The target was the C-terminal domain-containing protein of replication factor A from *Dioscorea zingiberensis*, a yam; the chain shown may be only one domain of it. Replication factor A is the complex that coats single-stranded DNA in eukaryotic cells. The binder was a minibinder of 66 residues. All structures, contacts and effects on binding described here were computed, not measured, and may be mistaken.

Target sequence: MAALKQPWTTLCTIMAADTSNLTYRVCSLCDRTLPDSPSDSPCPSCIHRTSSPGSHRRFRLLLSIATTDRALIVVCFDRAARVLFGCSADEFLQLDPSSALKVGQMMVGEICRITLKPPTNGNAQHLRVVSIEPLRSEFLPVITRLRTISETGTS

Starting binder sequence: MSFYEFTEEEQEEAKALAEELAKLSPDEQKKIIRFYLNKDPESARIIQLAIRFLLKRLAEKEKEER

This is the structural model for those sequences.
Amino acid sequence: MAALKQPWTTLCTIMAADTSNLTYRVCSLCDRTLPDSPSDSPCPSCIHRTSSPGSHRRFRLLLSIATTDRALIVVCFDRAARVLFGCSADEFLQLDPSSALKVGQMMVGEICRITLKPPTNGNAQHLRVVSIEPLRSEFLPVITRLRTISETGTS
Amino acid sequence: MSFYEFTEEEQEEAKALAEELAKLSPDEQKKIIRFYLNKDPESARIIQLAIRFLLKRLAEKEKEER
């Protein structure tokens, strides 16, 4: 019997990456999603504790992919996106945020093994990436590519 | 992609492109894929179909290797 919630694995090529909403803020204690603004607003679930927890950022990356038989739009949350970026969302934001457009293009053409599942939340629109594995040994994570461009002074 | 979305000429062009891509290094493959995707809509159609053929070959090889 086919299960809508079971993950499945396939080969894909990244056709596009949408970085327009690449990160979001979460509570460092309970992981609850927090509003981006104000950036120092406290976690409502933790506001009454003896110490105020901080927040940090996580990745939310949209990918357009081609598989053997179709094109899909999928969402990479933090763990999957870190494979492609080679760093945390906070580390990425400490670099040059104006590089966001170039970052998306760096991923285009990568051939990956990708594991997908349907979203567990009925309001979510996109299949969720459980894992993504670039298949080519020449793959370089985004952070490595950005550091190379910075060192040479050229794009 | 639907069976009737591509002409026989487009299919033959995509198969030929996939054969050429399979011979190239990963960096060269990526450059060509990016070039076709960004050139015009007809080139983007051809490269998308070529990628489909290339991925099918890789998937078949993986099934054989277990």

The site on the target combined a greasy strand surface with charged and polar edges. Leu11, Cys12, Thr13, Met15, Ala66, Ala71 and Ile111 supplied most of the strand surface. The loop from Thr67 to Arg70 bordered it on one side, while Glu110, Arg113, Arg136 and Glu138 contributed charge elsewhere. The starting binder met this site with two helices. From helix 2, Pro26, Gln29, Lys30, Ile33, Arg34 and Leu37 faced the target; from helix 3, Gln48, Ile51, Arg52, Leu55, Lys56, Leu58 and Glu62 did so. This design was the first incumbent.

**Trial 1: Ile33→Lys + Arg52→Ala + Ala59→Tyr**

Three mutations were made together in the binder: Ile33→Lys in helix 2, and Arg52→Ala and Ala59→Tyr in helix 3. The variant's predicted grip on the target was looser than before, and the starting design remained the incumbent. Ile33 had rested on the target's Gly109, whereas Lys33 held no lasting contact. Arg52 had covered the target's Thr68 and Asp69; Ala52 met Thr13 and Met15 instead. Tyr59 gained contact with the target's Ile111 and Leu135. The binder also sat differently in the model, so the loss could not be assigned to one mutation. Exchanging a greasy side chain for a charged one at position 33 may have contributed.

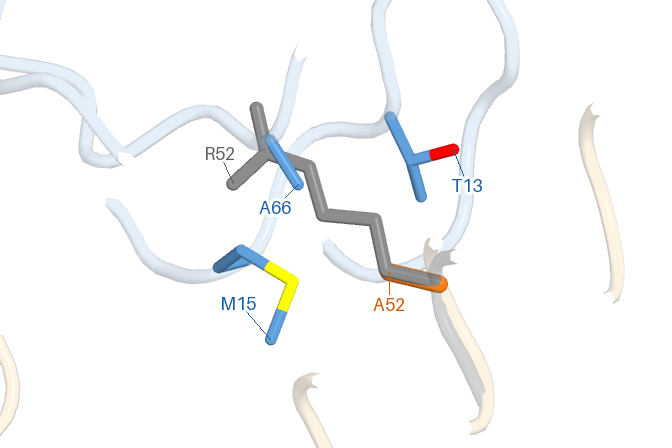
Close-up of Arg52→Ala near the target's Thr13, Met15 and Ala66, with the old side chain in gray, the new one in orange and the target's residues in blue. Dashes in these pictures mark polar contacts in a single prediction; the description keeps to bonds found in a majority of the models.

**Trial 2: Leu55→Val**

The single mutation Leu55→Val, in the middle of helix 3, was predicted to leave a far weaker binder, and it was not kept. In the incumbent, Leu55 lay against the target's Leu11, Cys12 and Thr67. For Val55 the model gave no placement reliable enough to read contacts from. Valine is also greasy but smaller, so the likeliest inference is that it filled this part of the strand surface less completely.

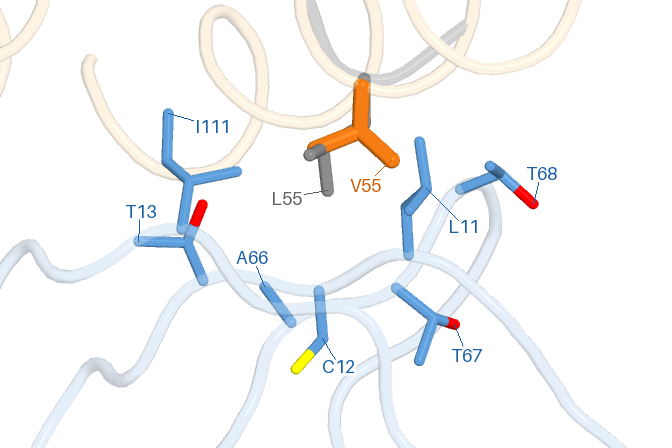
Close-up of Leu55→Val beside the target's Leu11, Cys12 and Thr67.

**Trial 3: Leu55→Gly**

The same binder position was then changed by Leu55→Gly. With this mutation, predicted binding weakened by a large margin, and the incumbent again stood. The leucine's contacts with the target's Leu11, Cys12 and Thr67 had no dependable replacement, because the model again failed to settle on a placement. Glycine has no side chain to cover a greasy surface, which probably explains much of the loss.

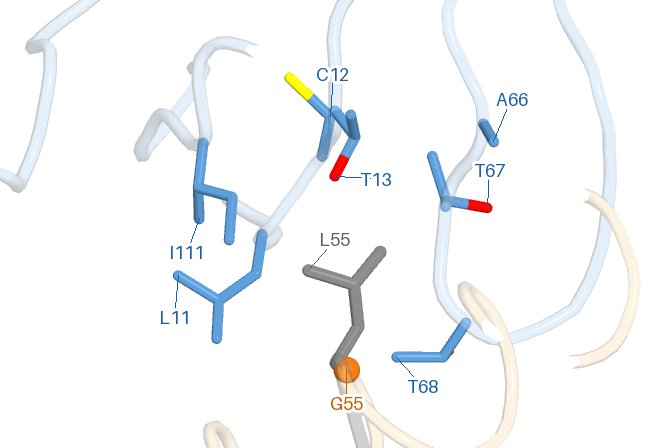
Close-up of Leu55→Gly, laid onto the earlier design, with the target's Leu11, Cys12 and Thr67 among the residues drawn.

**Trial 4: Ala59→Glu**

Near the end of helix 3, Ala59→Glu was tried alone. Carrying it, the binder was expected to attach to the target more firmly, by a plain margin, and it became the incumbent with Glu59 in place. The contacts explained little: Ala59 had only grazed the target's Leu11, and Glu59 touched Leu11 and Thr68 just as lightly. A charged side chain may simply suit a position so loosely covered by the target, but that remains a guess.

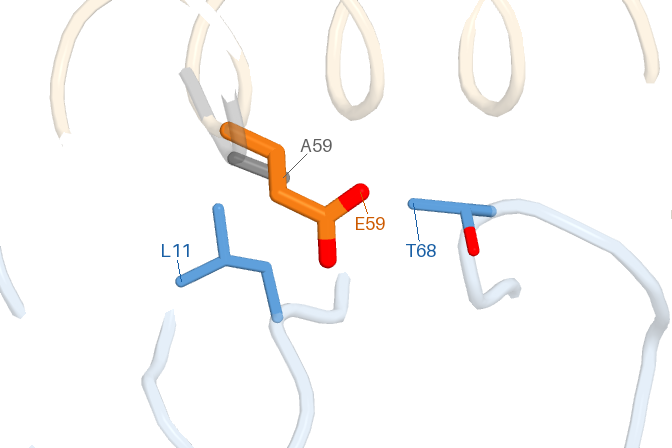
Close-up of Ala59→Glu near the target's Leu11 and Thr68.

**Trial 5: Glu59→Trp**

The next mutation, Glu59→Trp, replaced the newly introduced acid. The Trp59 variant's grip on the target was predicted to be looser than before, so Glu59 stayed. Trp59 made fuller contact with the target's Leu11 than Glu59 had, yet the design ranked lower. Elsewhere, the binder's Arg66 came near the target's Arg113, placing two positive charges close together. That repulsion may have offset the added greasy contact.

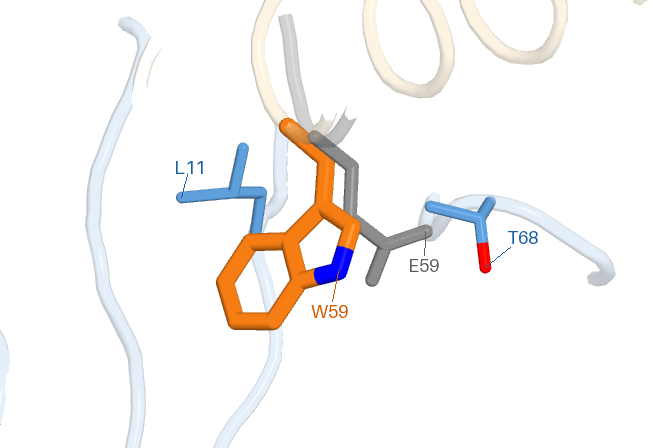
Close-up of Glu59→Trp near the target's Leu11 and Thr68.

**Trial 6: Met1→Asn**

At the binder's first residue, in a loop, Met1→Asn was predicted to leave an equally good binder. It was not adopted, and Met1 remained. Met1 had only skimmed the target's Asp69, and Asn1 kept no lasting contact at all. So slight a touch probably contributed little in the first place.

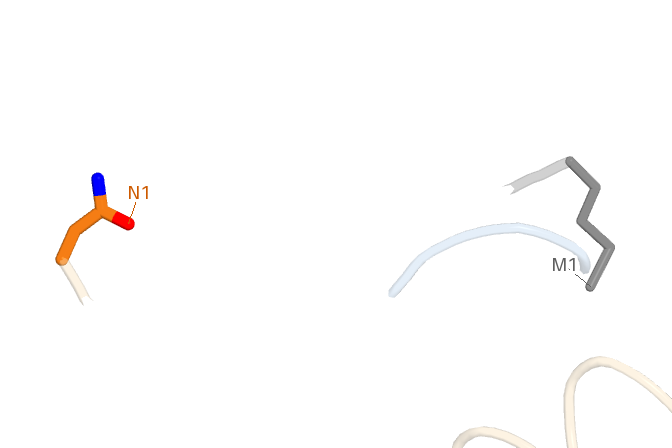
Close-up of Met1→Asn at the start of the binder, where no target residue is close enough to be drawn.

**Trial 7: Asp27→Asn**

In helix 2, Asp27→Asn removed a negative charge. With it, predicted binding held steady, and the incumbent kept Asp27. Asp27 had stood near the target's Glu138, acid beside acid. Asn27 lay against Glu138 and hydrogen-bonded to it through both its backbone and its side chain, while the binder's Glu59 settled more fully on the target's Leu11 and Thr68. These contacts looked better but brought no predicted gain, and the model did not show why.

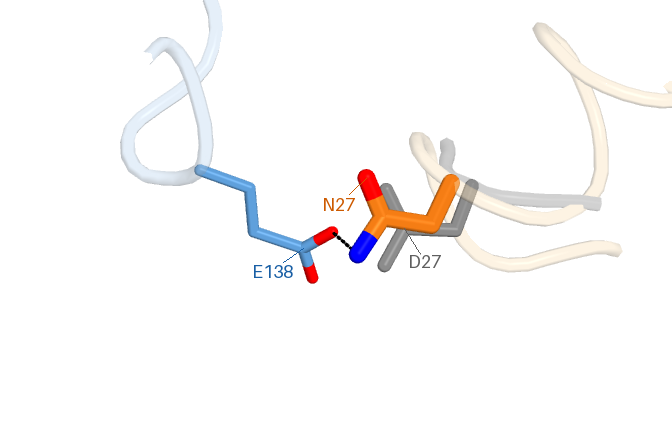
Close-up of Asp27→Asn beside the target's Glu138.

**Trial 8: Asn38→Phe + Leu58→Gln + Glu59→Gly**

This trial joined Asn38→Phe in helix 2 with Leu58→Gln and Glu59→Gly in helix 3. Carrying all three, the binder was expected to attach to the target far less firmly, and none was kept. Asn38 had brushed the target's Gln105, while Phe38 lay on Val108. Leu58 had covered the target's Ile111; Gln58 moved to Leu11, and Gly59 only grazed that same leucine. Ile33 lost its contact with the target's Gly109, and Gln29 lost its hydrogen bond to Arg136, although Asp27 gained a salt bridge with Arg136. Putting a polar side chain in place of Leu58 on a greasy patch may have hurt, but the three effects could not be separated.

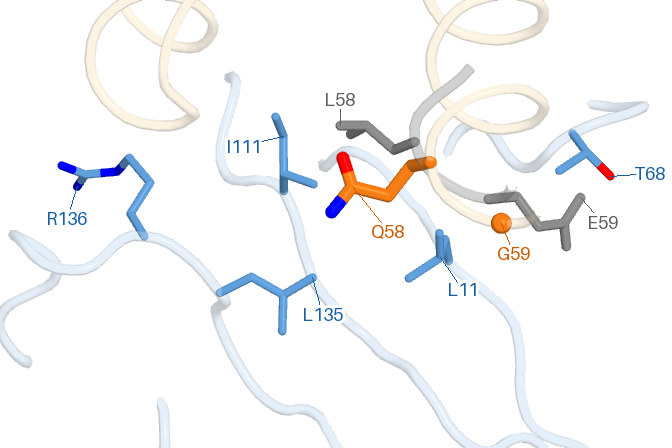
Close-up of Leu58→Gln and Glu59→Gly, with the target's Leu11, Thr68 and Ile111 among the residues drawn.

**Trial 9: Gln29→Phe + Ile33→Arg + Glu59→Met**

Gln29→Phe and Ile33→Arg changed helix 2, while Glu59→Met changed helix 3. This variant's predicted grip on the target was much looser than before, and the incumbent was unchanged. Gln29 had hydrogen-bonded to the target's Arg136, Ile33 had rested on Gly109, and Glu59 had touched Leu11 and Thr68 lightly. No replacement contacts could be read, because the model offered no trustworthy placement. A positive charge at position 33, in place of a greasy side chain, is one plausible cause among three.

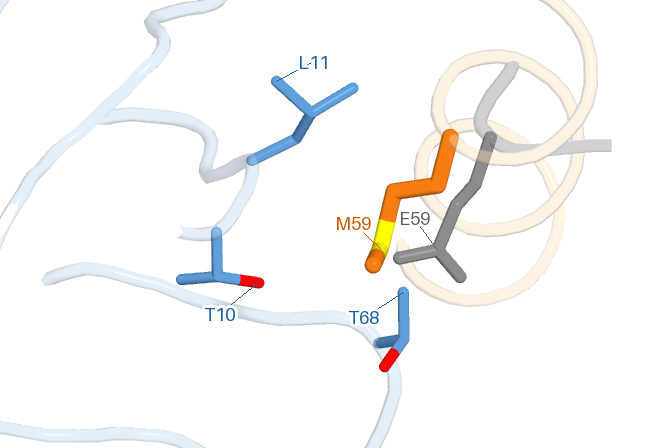
Close-up of Glu59→Met near the target's Thr10, Leu11 and Thr68.

**Trial 10: Pro26→Tyr**

At the start of helix 2, Pro26→Tyr was made alone. It was predicted to leave a far stronger binder, and Tyr26 joined Glu59 in the incumbent. Pro26 had touched the target's Arg136 and Glu138. Tyr26 covered both, reached Glu110 and Phe139 as well, and hydrogen-bonded to Glu110 and Arg145. The binder's Arg34 gave up hydrogen bonds to the target's backbone at Met106 and Val108, so the change had a cost. Tyrosine offers a broad aromatic face and a hydroxyl group, both of which probably suited this mixed, charged patch better than proline.

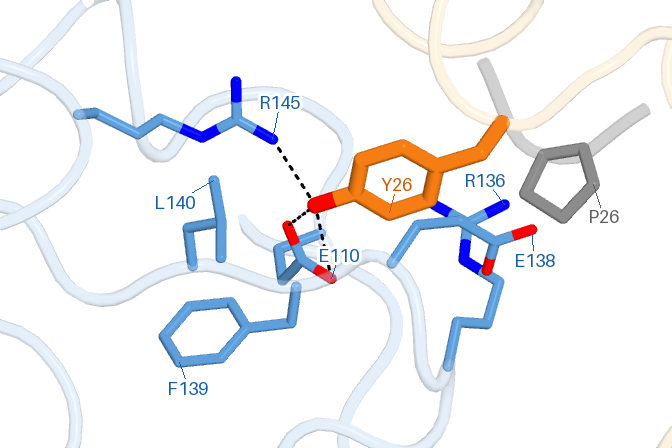
Close-up of Pro26→Tyr among the target's Glu110, Arg136, Glu138, Phe139 and Arg145.

**Trial 11: Lys56→Arg**

In helix 3, Lys56→Arg exchanged one positive side chain for another. With it, predicted binding held steady, and Lys56 stayed in the incumbent. Lys56 had lain against the target's Thr68. Arg56 did the same and added a side-chain hydrogen bond to that residue's backbone, while the binder's Ile51 gained contact with Ala66. Because the charge was unchanged, the two side chains may have been nearly interchangeable here.

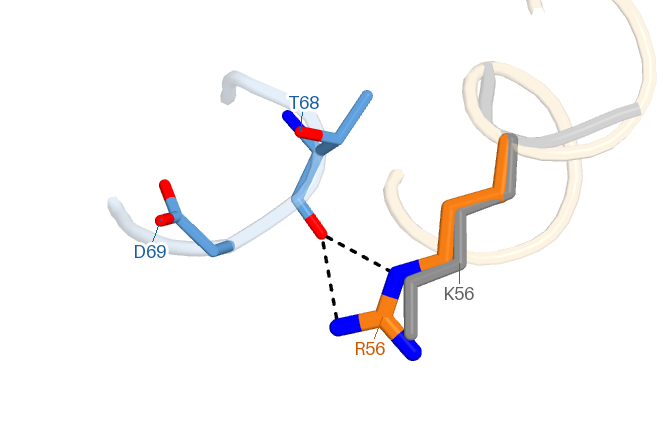
Close-up of Lys56→Arg near the target's Thr68 and Asp69.

**Trial 12: Tyr4→Leu + Pro41→Ser + Gln48→Asn**

Tyr4→Leu lay in the binder's opening loop, with Pro41→Ser and Gln48→Asn in helix 3. Carrying the three, the binder was expected to attach to the target with equal firmness, and the incumbent was retained. Positions 4 and 41 had no lasting contact with the target before or after. Gln48 had rested on the target's Met15; the shorter Asn48 only skimmed Met15 and Ala66. Ile51 gained contact with Met15, which may have made up for that.

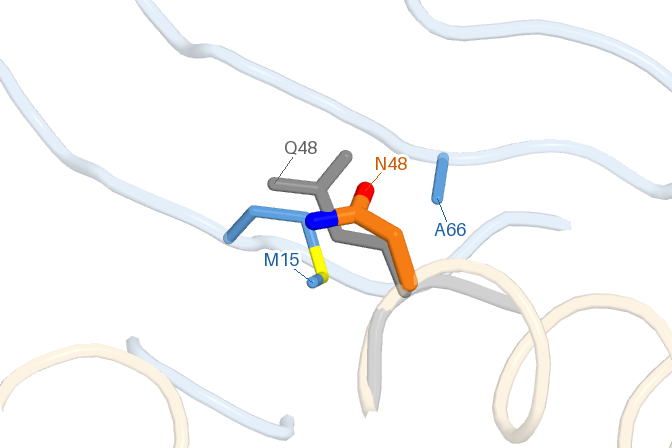
Close-up of Gln48→Asn near the target's Met15 and Ala66.

**Trial 13: Tyr26→Asp**

Position 26 was revisited with Tyr26→Asp. The variant's predicted grip on the target was looser than before, and Tyr26 was kept. Asp26 formed a salt bridge with the target's Arg136 but gave up the tyrosine's contacts with Glu110, Glu138 and Phe139 and its hydrogen bonds to Glu110 and Arg145. It also placed a negative charge near the target's Glu138. One salt bridge probably did not repay the lost aromatic surface and the new repulsion.

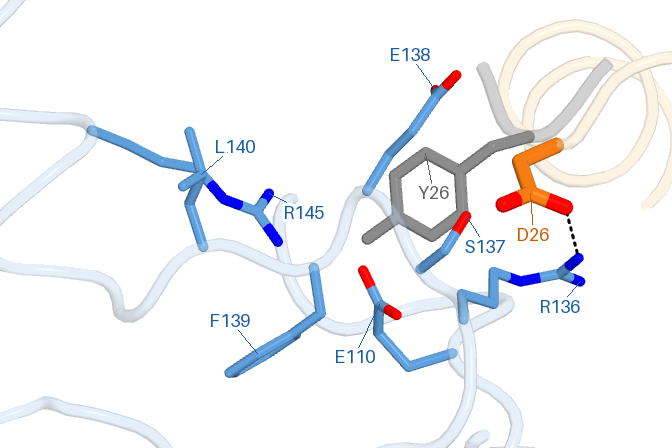
Close-up of Tyr26→Asp among the target's Glu110, Arg136, Glu138, Phe139 and Arg145.

**Trial 14: Met1→Gln + Arg52→Met + Lys56→Arg**

Met1→Gln in the opening loop was combined with Arg52→Met and Lys56→Arg in helix 3. Together they were predicted to leave a stronger binder, by a plain margin, and all three entered the incumbent. Gln1 paired backbone to backbone with the target's Ala71, and Phe3 did so with Asp69. Met52 kept the arginine's contacts with the target's Thr68 and Asp69 and added Arg70. Arg56 again hydrogen-bonded to the backbone of Thr68. Tyr26 gained a hydrogen bond to the backbone of Ile111 but lost Phe139 and Arg145. Lys56→Arg had been neutral alone, so the gain may have come from the other two mutations or from the combination. Removing a positive charge near the target's Arg70 could have helped.

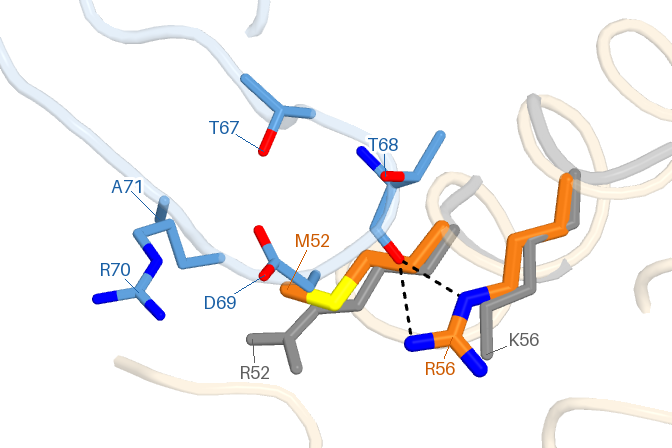
Close-up of Arg52→Met and Lys56→Arg near the target's Thr68, Asp69 and Arg70.

**Trial 15: Met52→Trp**

The new methionine was then replaced through Met52→Trp. With this mutation, predicted binding weakened greatly, and Met52 remained. Trp52 still covered the target's Thr68, Asp69 and Arg70, and its side chain hydrogen-bonded to the backbone of Thr67. However, the backbone pairings of Gln1 with Ala71 and of Phe3 with Asp69 disappeared. The bulk of tryptophan may have been incompatible with the binder's opening loop lying so close to the target.

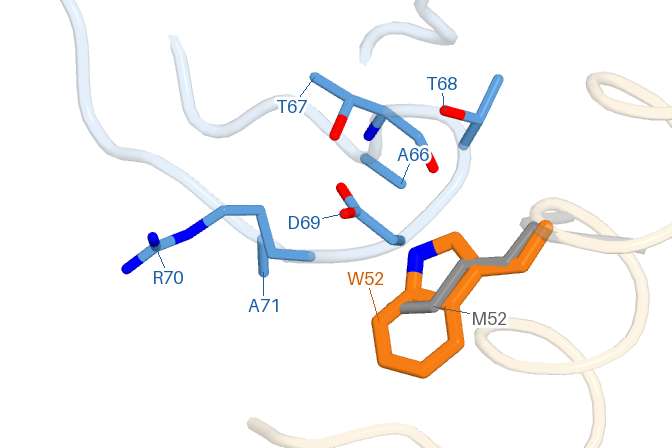
Close-up of Met52→Trp near the target's Thr67, Thr68, Asp69 and Arg70.

**Trial 16: Ile33→Met**

In helix 2, Ile33→Met exchanged one greasy side chain for another. Carrying it, the binder was expected to attach to the target with equal firmness, and Ile33 was retained. Both side chains rested on the target's Gly109. Lys30 gained a hydrogen bond to the backbone of Met106, while Tyr26 lost its contact with Ile111 and its hydrogen bond to that residue's backbone. The similar greasy character of the two side chains probably accounts for the even result.

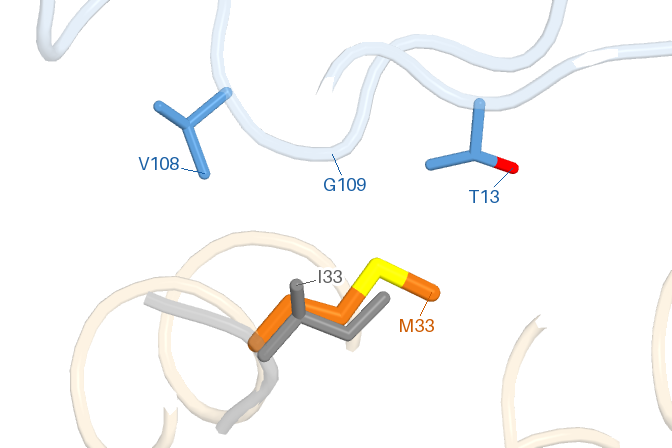
Close-up of Ile33→Met near the target's Thr13, Val108 and Gly109.

**Trial 17: Ser2→Gly + Ile33→Val + Leu37→Met**

Ser2→Gly in the opening loop accompanied Ile33→Val and Leu37→Met in helix 2. The variant's predicted grip on the target was no tighter or looser than before, and the incumbent was left unchanged. Gly2 grazed the target's Asp69 and Arg70 just as Ser2 had. Val33 touched Met15 and Val108 as well as Gly109, and Met37 stayed on Met15. Both helix mutations kept greasy side chains against the target, which may be why little changed.

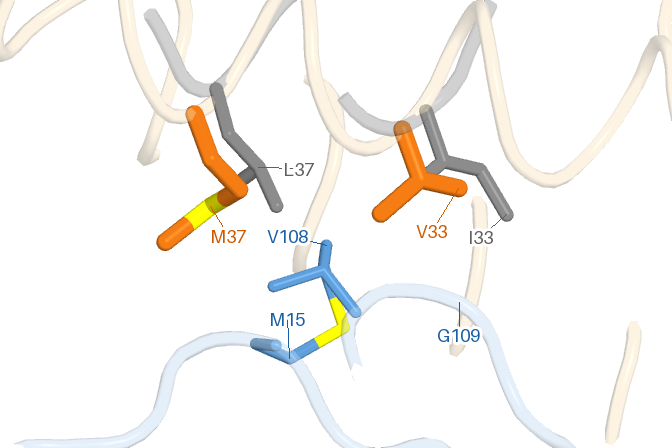
Close-up of Ile33→Val and Leu37→Met near the target's Met15, Val108 and Gly109.

**The best design**

The best design was the one that emerged from trial 14. It differed from the start by Met1→Gln, Pro26→Tyr, Arg52→Met, Lys56→Arg and Ala59→Glu, and was predicted to bind far more strongly.

Best binder sequence: QSFYEFTEEEQEEAKALAEELAKLSYDEQKKIIRFYLNKDPESARIIQLAIMFLLRRLEEKEKEER

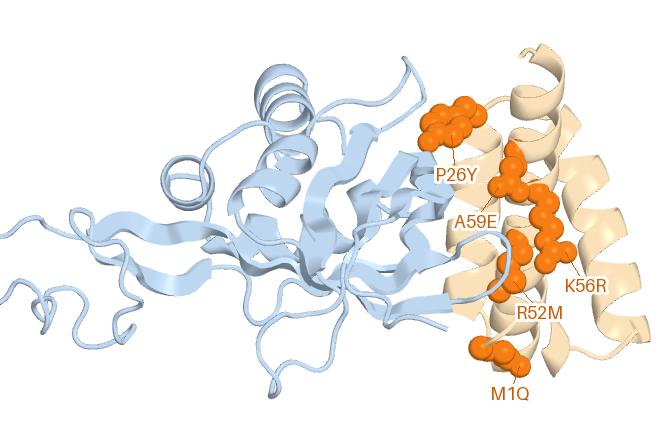
The whole final complex, with the target in pale blue, the binder in pale orange and the side chains that differ from the start as orange spheres.

**What this target wants from a binder**

The predictions favored a greasy helix 3 against the target's strands. Position 55 gave the clearest lesson: leucine was needed over Leu11, Cys12 and Thr67, and both valine and glycine were predicted to cost a great deal. Position 26 favored tyrosine, which combined aromatic surface with hydrogen bonding beside Glu110, Arg136 and Glu138; proline and aspartate both ranked lower.

Position 33 tolerated isoleucine, methionine and probably valine, all greasy. Lysine and arginine appeared there only in losing combinations, so avoiding charge is sensible but unproven. Position 37 likewise seemed to accept leucine or methionine over Met15.

Beside the loop from Thr67 to Arg70, position 52 favored methionine over tryptophan, although methionine's advantage over arginine was seen only in combination. Position 56 accepted lysine or arginine. Backbone pairing by the opening loop with Asp69 and Ala71 accompanied the best design, but its separate value was not isolated.

Position 59 favored glutamate over alanine and tryptophan, for reasons the contacts did not make clear. Lys30 with Glu110 and Glu62 with Arg113 formed matching charge pairs worth keeping, though neither was tested by mutation. The main things to avoid were shrinking Leu55, putting an acid at position 26 near Glu138, and assuming that a larger side chain or an extra contact must improve binding.